# Recognition of a bacterial SH3 domain by a helical minibinder

A tryptophan lies exposed on one strand of the target, an SH3 domain-containing protein from Xanthomonadales. The second helix of a 92-residue minibinder rests against its ring, while the binder's tail runs on toward further aromatic residues and several charged loops. All structures and outcomes here come from calculation, not from laboratory measurement.

Target sequence: MKRAVVIAPHRAPDRPPVRVEPGDSVTLGERDSEWPQFVWTSLATGLGGWMPSVLFDREEGEATATQPCDTRELDADEGDTLLLHHELAGWWWAENMQGTSGWIPTRVLRILEDSQSEET

Starting binder: NEEGEMSPETKRLVRIAKIIFEILKRIVQTLTSIINEIESSGKGNSPIGQKIISLLEKILKIVKKILKKVQIYIAKKERRNHEPPFGSQQNQ

Structure prediction before any mutation:
């Protein structure tokens, strides 16, 4: 698990996040024209969002999620310290000092070296 | 308008699209509730009930397609310059 310092502000978009759990049925639409690893994913409610296509058992049409994912992004200010959990497609699922988690782009992060012993 | 910032007209269109999104979302919820009510009440067993359910499901499908397009429009217009939904791949 890695730590990072935020080097530029990040703000989550003003739209509802999309959440899937393994076994959830979704409808997959078109891939993003600039970032084709992302596919438009629609829930039965009609709510949708861009999600990495690797989360699903198919690349298009009616599919089933094989991994959990929430598209929630993490608000962050320059200078914030984050705990980085895992990376996907240039984003990190990160946690702030308040225990709030969400996606944040790698390019707004300075990833710190893994802790070596506290003083040599 | 500056690069990477929405023009006033685009900001207005996005605001309108968000209103349309909320309306369409409510229509989906309402149509789904109506279908469920007909099915659970036993009226869905009649020929007329089945015809009404079939029509509502066709309408629901169309509304969901429009809802998808509206959501994609909002997401693309709110995307910051070269900011992907997740990750980025710049291949120059």
């Amino acid at each position: 698990m890695k730590r990072a310092v935020v080097i530029a502000p990040h703000r989550a978009p003003d739209r509802p996040p999309v959440r899937v759990e393994p076994g959830d049925s979704v409808t997959l639409g078109e891939r993003d024209s600039e970032w084709p690893q992302f596919v438009w994913t629609s829930l039965a409610t009609g709510l949708g969002g861009w999600m990495p296509s690797v989360l699903f058992d198919r690349e298009e049409g009616e599919a089933t999620a094989t991994q959990p994912c929430d598209t929630r992004e993490l608000d962050a200010d320059e200078g914030d310290t984050l705990l980085l959990h895992h990376e996907l497609a240039g984003w990190w699922w990160a946690e702030n000092m308040q225990g709030t988690s969400g996606w944040i782009p790698t390019r707004v992060l300075r990833i710190l070296e893994d802790s070596q012993s506290e003083e040599t | 308008n500056e690069e990477g910032e929405m023009s006033p007209e685009t900001k207005r269109l996005v605001r309108i699209a968000k209103i349309i999104f909320e309306i369409l979302k409510r229509i989906v919820q309402t149509l789904t509730s109506i279908i469920n009510e007909i099915e659970s009440s036993g009226k869905g067993n009649s020929p007329i009930g089945q015809k009404i359910i079939s029509l509502l499901e066709k309408i629901l499908k169309i509304v969901k397609k429009i809802l998808k397009k509206v959501q994609i429009y909002i997401a693309k217009k709110e995307r910051r310059n070269h900011e992907p939904p997740f990750g980025s791949q710049q291949n120059q």

Every swap is in the binder. Each mutant is made from the best design so far, initially the starting binder, and compared with it.

## 1. Ala75Met and Glu83Asp

Ala75, on the second helix, touches target Arg15, and Glu83, in the tail, forms a salt bridge with target Arg107. The mutant shows a large predicted loss.

Met75 extends to target Trp40 and Gly49, while Asp83 keeps the bridge and meets target Pro105. The binder shifts, however, and its Gln71 loses a hydrogen bond to the backbone of target Gly46. Either the bulkier methionine or the shorter acid could be responsible.

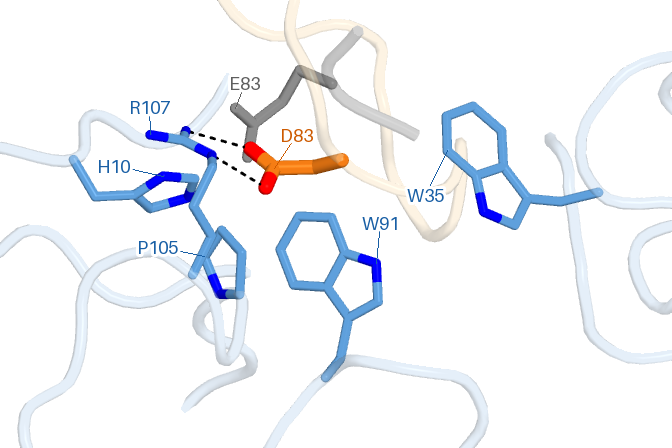
Glu83Asp near target Pro105 and Arg107, with the old side chain gray, the new one orange and target residues blue. Here and below, any dashes link polar atoms that lie close in one sampled model; the text goes by what most predictions agree on, which may be fewer bonds.

## 2. Arg79Phe

Arg79, just past the second helix, pairs with target Asp32. With phenylalanine there, the design underperforms badly in silico.

The complex can no longer be modelled reliably. A neutral ring cannot replace a salt bridge, which suggests that this acidic target loop needs a positive partner.

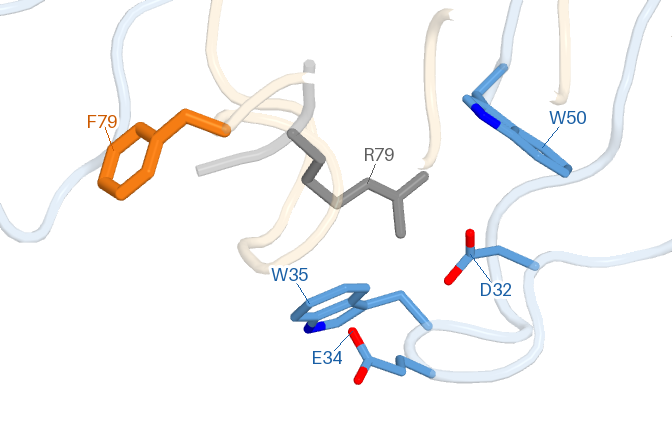
Arg79Phe, overlaid on the earlier pose, near target Asp32, Glu34 and Trp35.

## 3. Lys64Ile and Glu78Asn

On the second helix, Lys64 hydrogen-bonds to the backbone of target Ala44, and Glu78 forms a salt bridge with target Arg15. This mutant is far inferior by the score.

Its placement is too uncertain to read. Isoleucine's side chain cannot donate a hydrogen bond and asparagine has no charge, so either swap may remove an anchor.

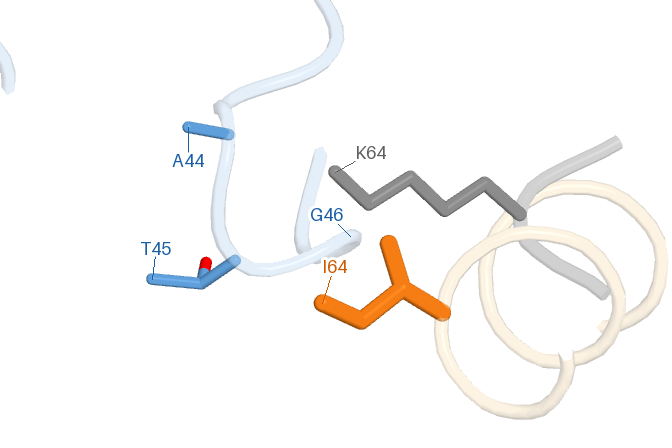
Lys64Ile beside target Ala44, Thr45 and Gly46.

## 4. Phe21Tyr and Arg79Met

Phe21, on the first helix, lies against target Pro16 and Leu47, while Arg79 bridges to target Asp32. Together the swaps bring a steep predicted loss.

No dependable binding mode emerges. Removing the charge at 79 is again a plausible cause, although tyrosine's hydroxyl may also sit poorly on a nonpolar patch.

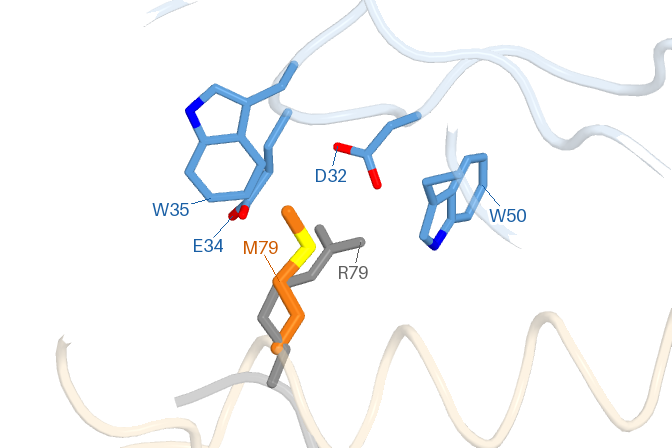
Arg79Met, overlaid on the earlier pose, near target Asp32, Glu34 and Trp35.

## 5. Arg80Asp and Pro84Tyr

In the tail, Arg80 hydrogen-bonds to the backbone of target Arg11, and Pro84 nestles against target Trp35 and Trp91. In silico, the mutant underperforms by a wide margin.

The model cannot settle on a pose. SH3 domains commonly cradle prolines among aromatic rings, so Pro84 may be hard to replace, but the charge reversal at 80 could matter too.

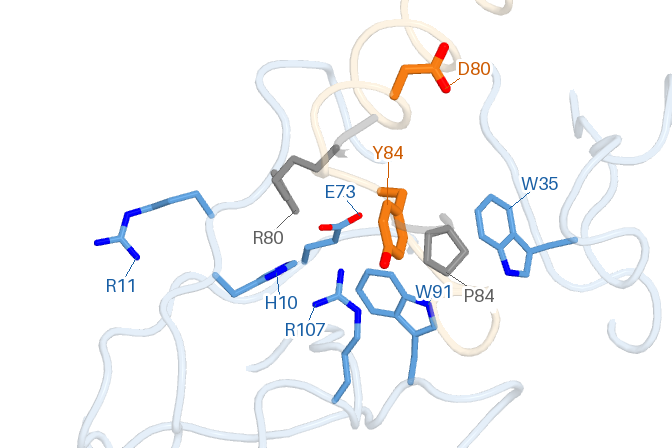
Pro84Tyr and Arg80Asp, overlaid on the earlier pose, near target Arg11, Trp35 and Trp91.

## 6. Arg80Ile

Here Arg80, with its bond to the target Arg11 backbone, is swapped alone. The result is a predicted loss.

Ile80 finds no lasting partner, the binder moves, and its Phe86 leaves target Pro52. A long polar side chain probably reaches the target from here in ways that a short, branched one cannot.

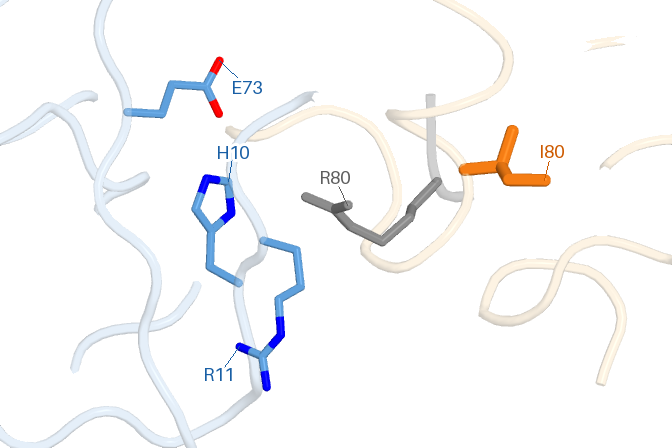
Arg80Ile near target His10, Arg11 and Glu73.

## 7. Gln71Arg and Glu83Asp

Gln71, on the second helix, contacts target Trp40 and Leu47 and hydrogen-bonds to the backbone of target Gly46 and Gly48. Glu83 pairs with target Arg107. By the score, the mutant is greatly inferior.

No trustworthy structure results. Arginine may be unable to copy the fit of glutamine's amide, which both donates and accepts hydrogen bonds. Yet Glu83Asp also appears in mutant 1 and may contribute to both losses.

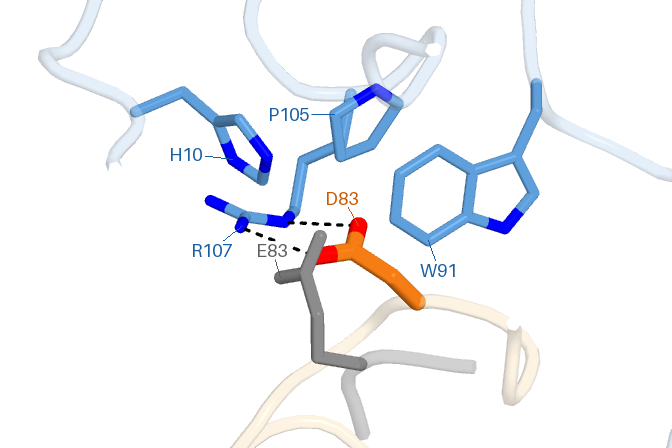
Glu83Asp near target Trp91, Pro105 and Arg107.

## 8. Lys68Glu

Lys68, on the second helix, forms a salt bridge with target Glu30 and leans on target Trp40. Reversing its charge yields a predicted gain, and the mutant becomes the best design so far.

Glu68 gives up the bridge but stays against Trp40. Elsewhere, binder Lys25 meets target Leu47, binder Ile72 meets target Glu30, and binder Phe86 meets target Leu88. The bridge appears dispensable, and closer packing may more than repay its loss.

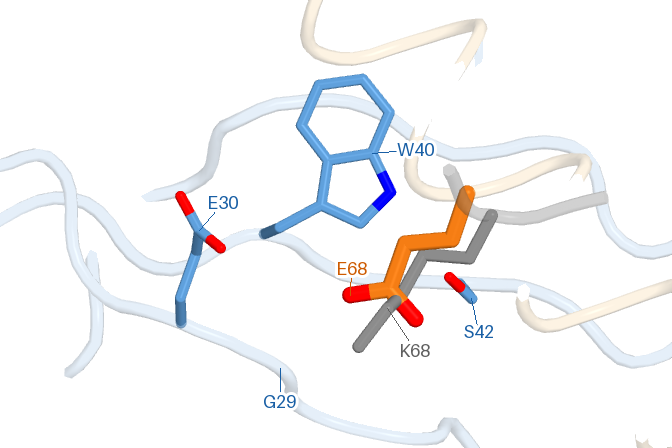
Lys68Glu beside target Glu30, Trp40 and Ser42.

## 9. Lys25His and Asn81Asp

Lys25, on the first helix, now touches target Leu47, whereas Asn81 in the tail has no regular partner. The mutant outperforms its parent in silico, so both swaps join Glu68 in the best design so far.

His25 keeps the Leu47 contact and Asp81 remains free. The pose shifts, and binder Phe86 parts from target Phe38 and Leu88. These contacts do not explain the gain, and neither swap can be credited alone.

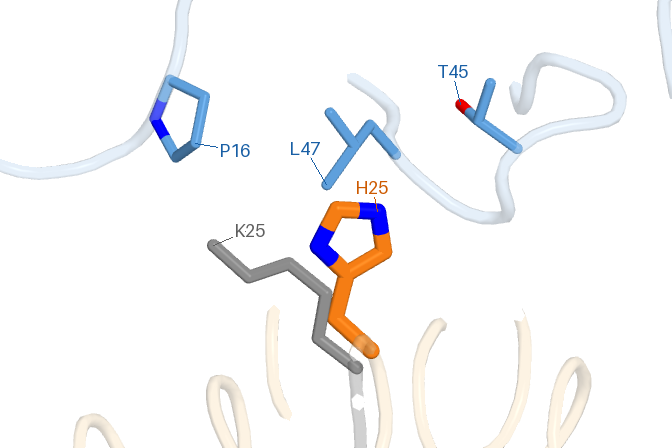
Lys25His near target Pro16, Thr45 and Leu47.

## 10. Gln89Leu

Gln89, late in the tail, only grazes target Leu88. The leucine mutant proves inferior by the score.

Leu89 makes no persistent contact. Binder Pro85 gains target Asp32, but binder Ile74 and Ala75 lose target Arg15. The cost may therefore be indirect, arising from how the helix sits.

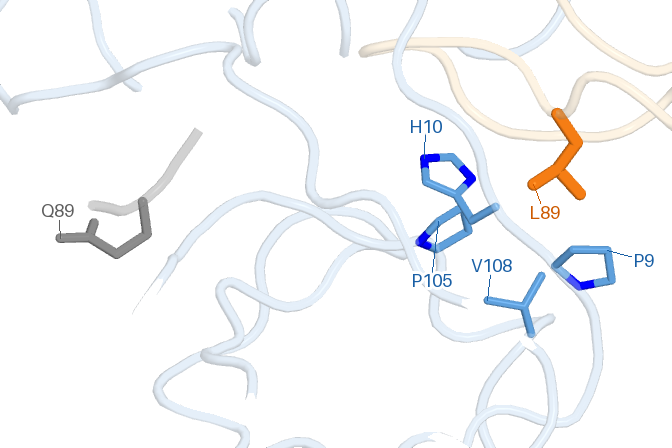
Gln89Leu, with the old binder overlaid on the new pose, near target Pro9, His10 and Pro105.

## 11. Gln50Lys

Gln50 sits on the second helix with no regular target contact. Lysine leaves the score essentially unchanged, and the swap is not kept.

Lys50 is also unengaged, which probably explains the tolerance. The pose does shift: binder Phe86 trades target Thr71 for Phe38, binder Ala75 leaves target Arg15, and binder Glu78 approaches the like-charged target Asp14.

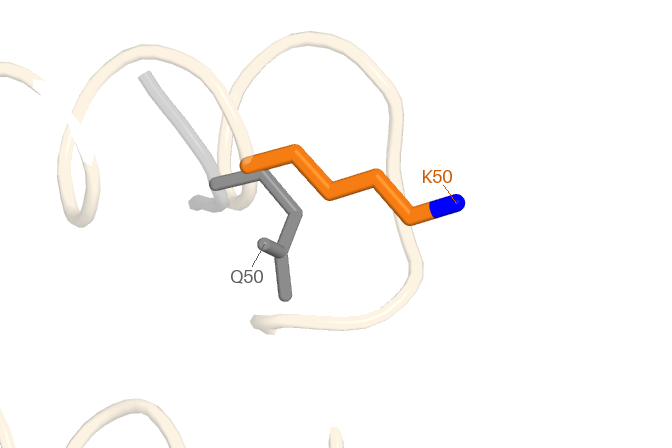
Gln50Lys, with no target residue close enough to be drawn.

## 12. His25Met

His25 rests on target Leu47. With methionine, the design performs about equally in silico, and histidine stays.

Met25 spreads across target Thr45, Gly46 and Leu47, while binder Ala75 loses target Arg15. Covering more of this loop seems to bring no net benefit.

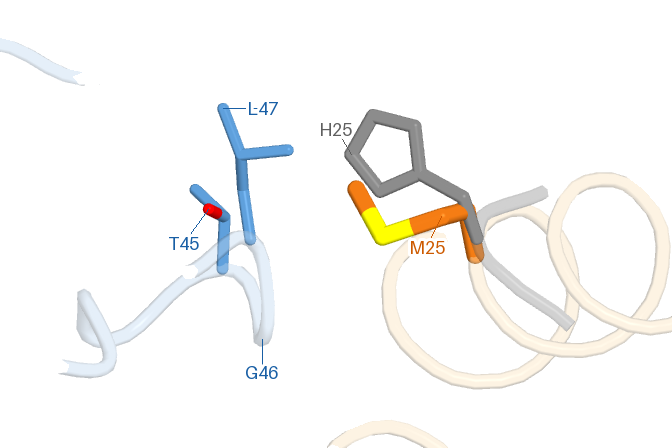
His25Met beside target Thr45, Gly46 and Leu47.

## 13. Asn1Ala and Phe21Trp

Asn1 is free at the binder's terminus, and Phe21 covers target Pro16 and Leu47. A predicted loss follows.

Ala1 stays free, Trp21 touches the same pair, and binder Ala75 loses target Arg15. The larger ring is the likelier cause, since it adds bulk at the interface without finding new partners, but it is not tested alone.

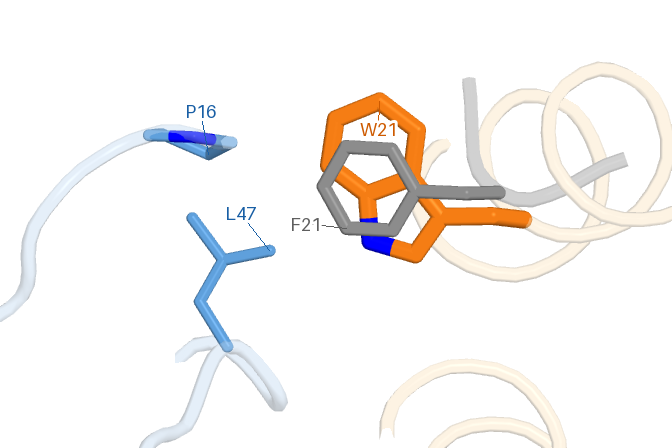
Phe21Trp against target Pro16 and Leu47.

## 14. Gln71Thr and Phe86Leu

Gln71 bonds to the backbone of target Gly46 and Gly48 beside Trp40 and Leu47. Phe86, in the tail, sits among target Asp70, Thr71, Trp91 and Trp103. The mutant underperforms in silico.

Thr71 of the binder retains only Trp40, probably being too short to reach the glycines. Leu86 keeps both tryptophans and trades target Asp70 for Glu73, while binder Ile74 and Ala75 leave target Arg15. The missing hydrogen bonds offer a likely explanation, though leucine may contribute.

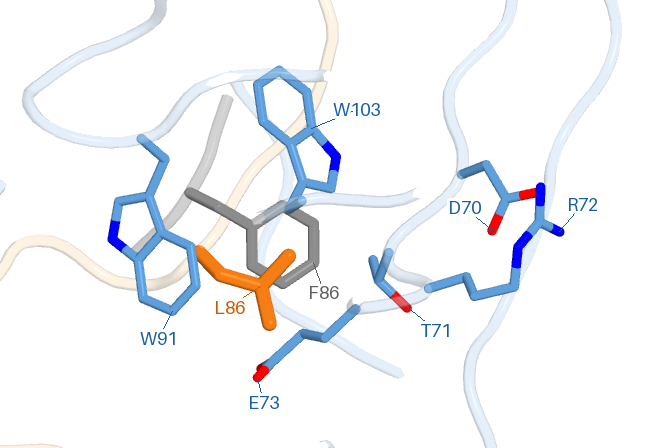
Phe86Leu among target Thr71, Glu73, Trp91 and Trp103.

## 15. Phe86Arg

Phe86 alone is swapped, in its niche by target Asp70, Thr71, Trp91 and Trp103. The score is about level, and phenylalanine is retained.

Arg86 lies against both tryptophans and forms a salt bridge with target Glu73, but it also nears positively charged target Arg15. Arginine's flat cationic end suits aromatic rings, and the attractions may roughly offset the repulsion and lost nonpolar contact.

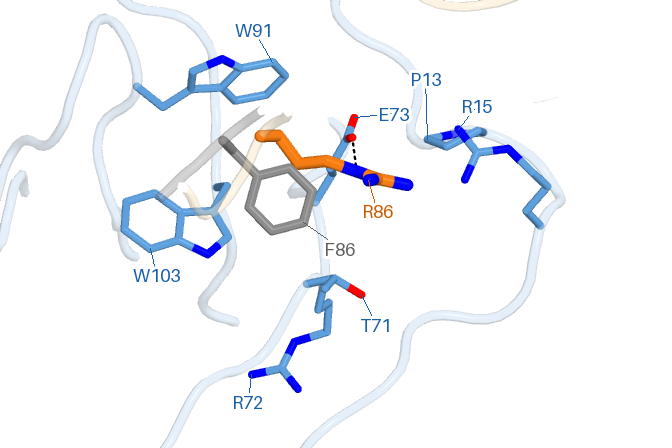
Phe86Arg among target Arg15, Glu73, Trp91 and Trp103.

## 16. Ile74Val and Ala75Met

On the second helix, Ile74 touches target Arg15, and Ala75 now touches both Arg15 and target Trp40. By the score, this mutant is inferior.

The shorter Val74 loses its contact, while Met75 has the same partners as alanine. Lost packing at 74, crowding at 75, or both could account for the result.

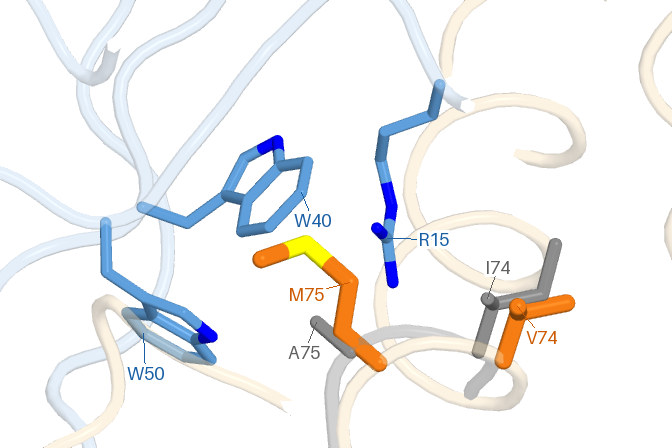
Ala75Met and Ile74Val near target Arg15, Trp40 and Trp50.

## 17. Asn91Gln

Asn91, near the tip of the tail, has no steady partner. There is no appreciable predicted change, and the swap is set aside.

Gln91 is equally detached, so an extra methylene here probably has little to act on.

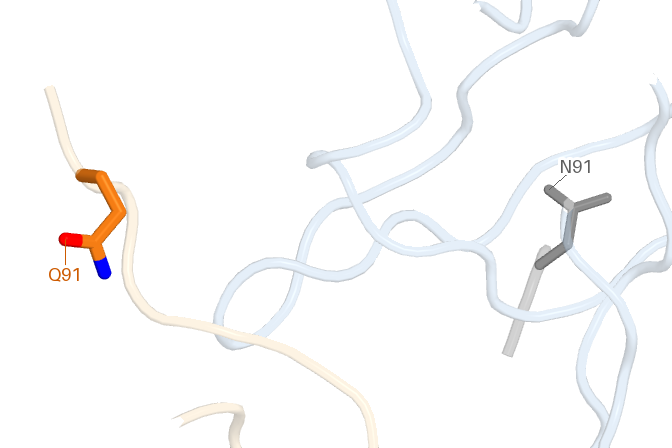
Asn91Gln, with the old binder overlaid on the new pose and no target residue close enough to be drawn.

## 18. Ala75Leu and Arg80Tyr

Ala75 sits against target Arg15 and Trp40, and Arg80 now lies along target Arg107 despite their like charges. The pair gives a predicted loss.

Leu75 adds target Pro13, but Tyr80 makes no lasting contact. As the binder shifts, its Val28 meets target Thr45, its Phe21 leaves target Pro16, and its Ile74 leaves target Arg15. Target Glu30 loses a salt bridge with binder Lys76 and instead has the like-charged binder Glu68 bonded to its backbone. Bulk at 75 may displace the helix, although replacing Arg80 is costly even alone in mutant 6.

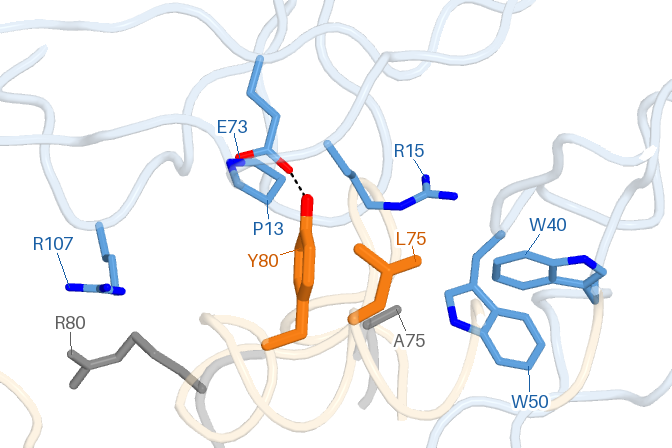
Ala75Leu and Arg80Tyr near target Pro13, Arg15, Trp40 and Arg107.

## What the target asks of a binder

The best design overall is mutant 9, carrying Lys25His, Lys68Glu and Asn81Asp. It is far superior to the starting binder by the score, and its interface is modelled with confidence.

Final binder: NEEGEMSPETKRLVRIAKIIFEILHRIVQTLTSIINEIESSGKGNSPIGQKIISLLEKILKIVKKILEKVQIYIAKKERRDHEPPFGSQQNQ

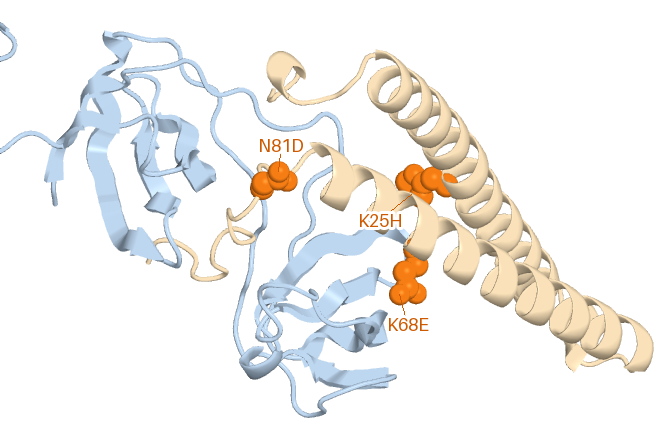
The final complex, with the target pale blue, the binder pale orange and side chains that differ from the start as orange spheres.

On the binder's helices, the predictions favor Gln71 for bonding to the target's glycine backbone, Phe21 over target Pro16 and Leu47, and Ile74 and a small Ala75 beside target Arg15. Most of this evidence comes from paired swaps. Glutamate is preferred to lysine at 68, against target Trp40, and histidine and methionine serve about equally at 25.

In the binder's tail, the models place Pro84 and Pro85 among the target's aromatic rings and accept phenylalanine or arginine at 86, against target Trp91 and Trp103. They favor arginine at both 79 and 80. Around these, salt bridges join binder Lys18, Lys76, Glu78, Arg79 and Glu83 to target Asp14, Glu30, Arg15, Asp32 and Arg107, respectively.

The predictions discourage removing the charge at 79, replacing Arg80 and putting leucine at 89. Less certainly, they argue against enlarging 21 or 75, shortening Glu83, and replacing Lys64, Gln71, Glu78 or Pro84. Extra contacts alone bring no assured gain: the models favor side chains that leave the helix and tail seated together.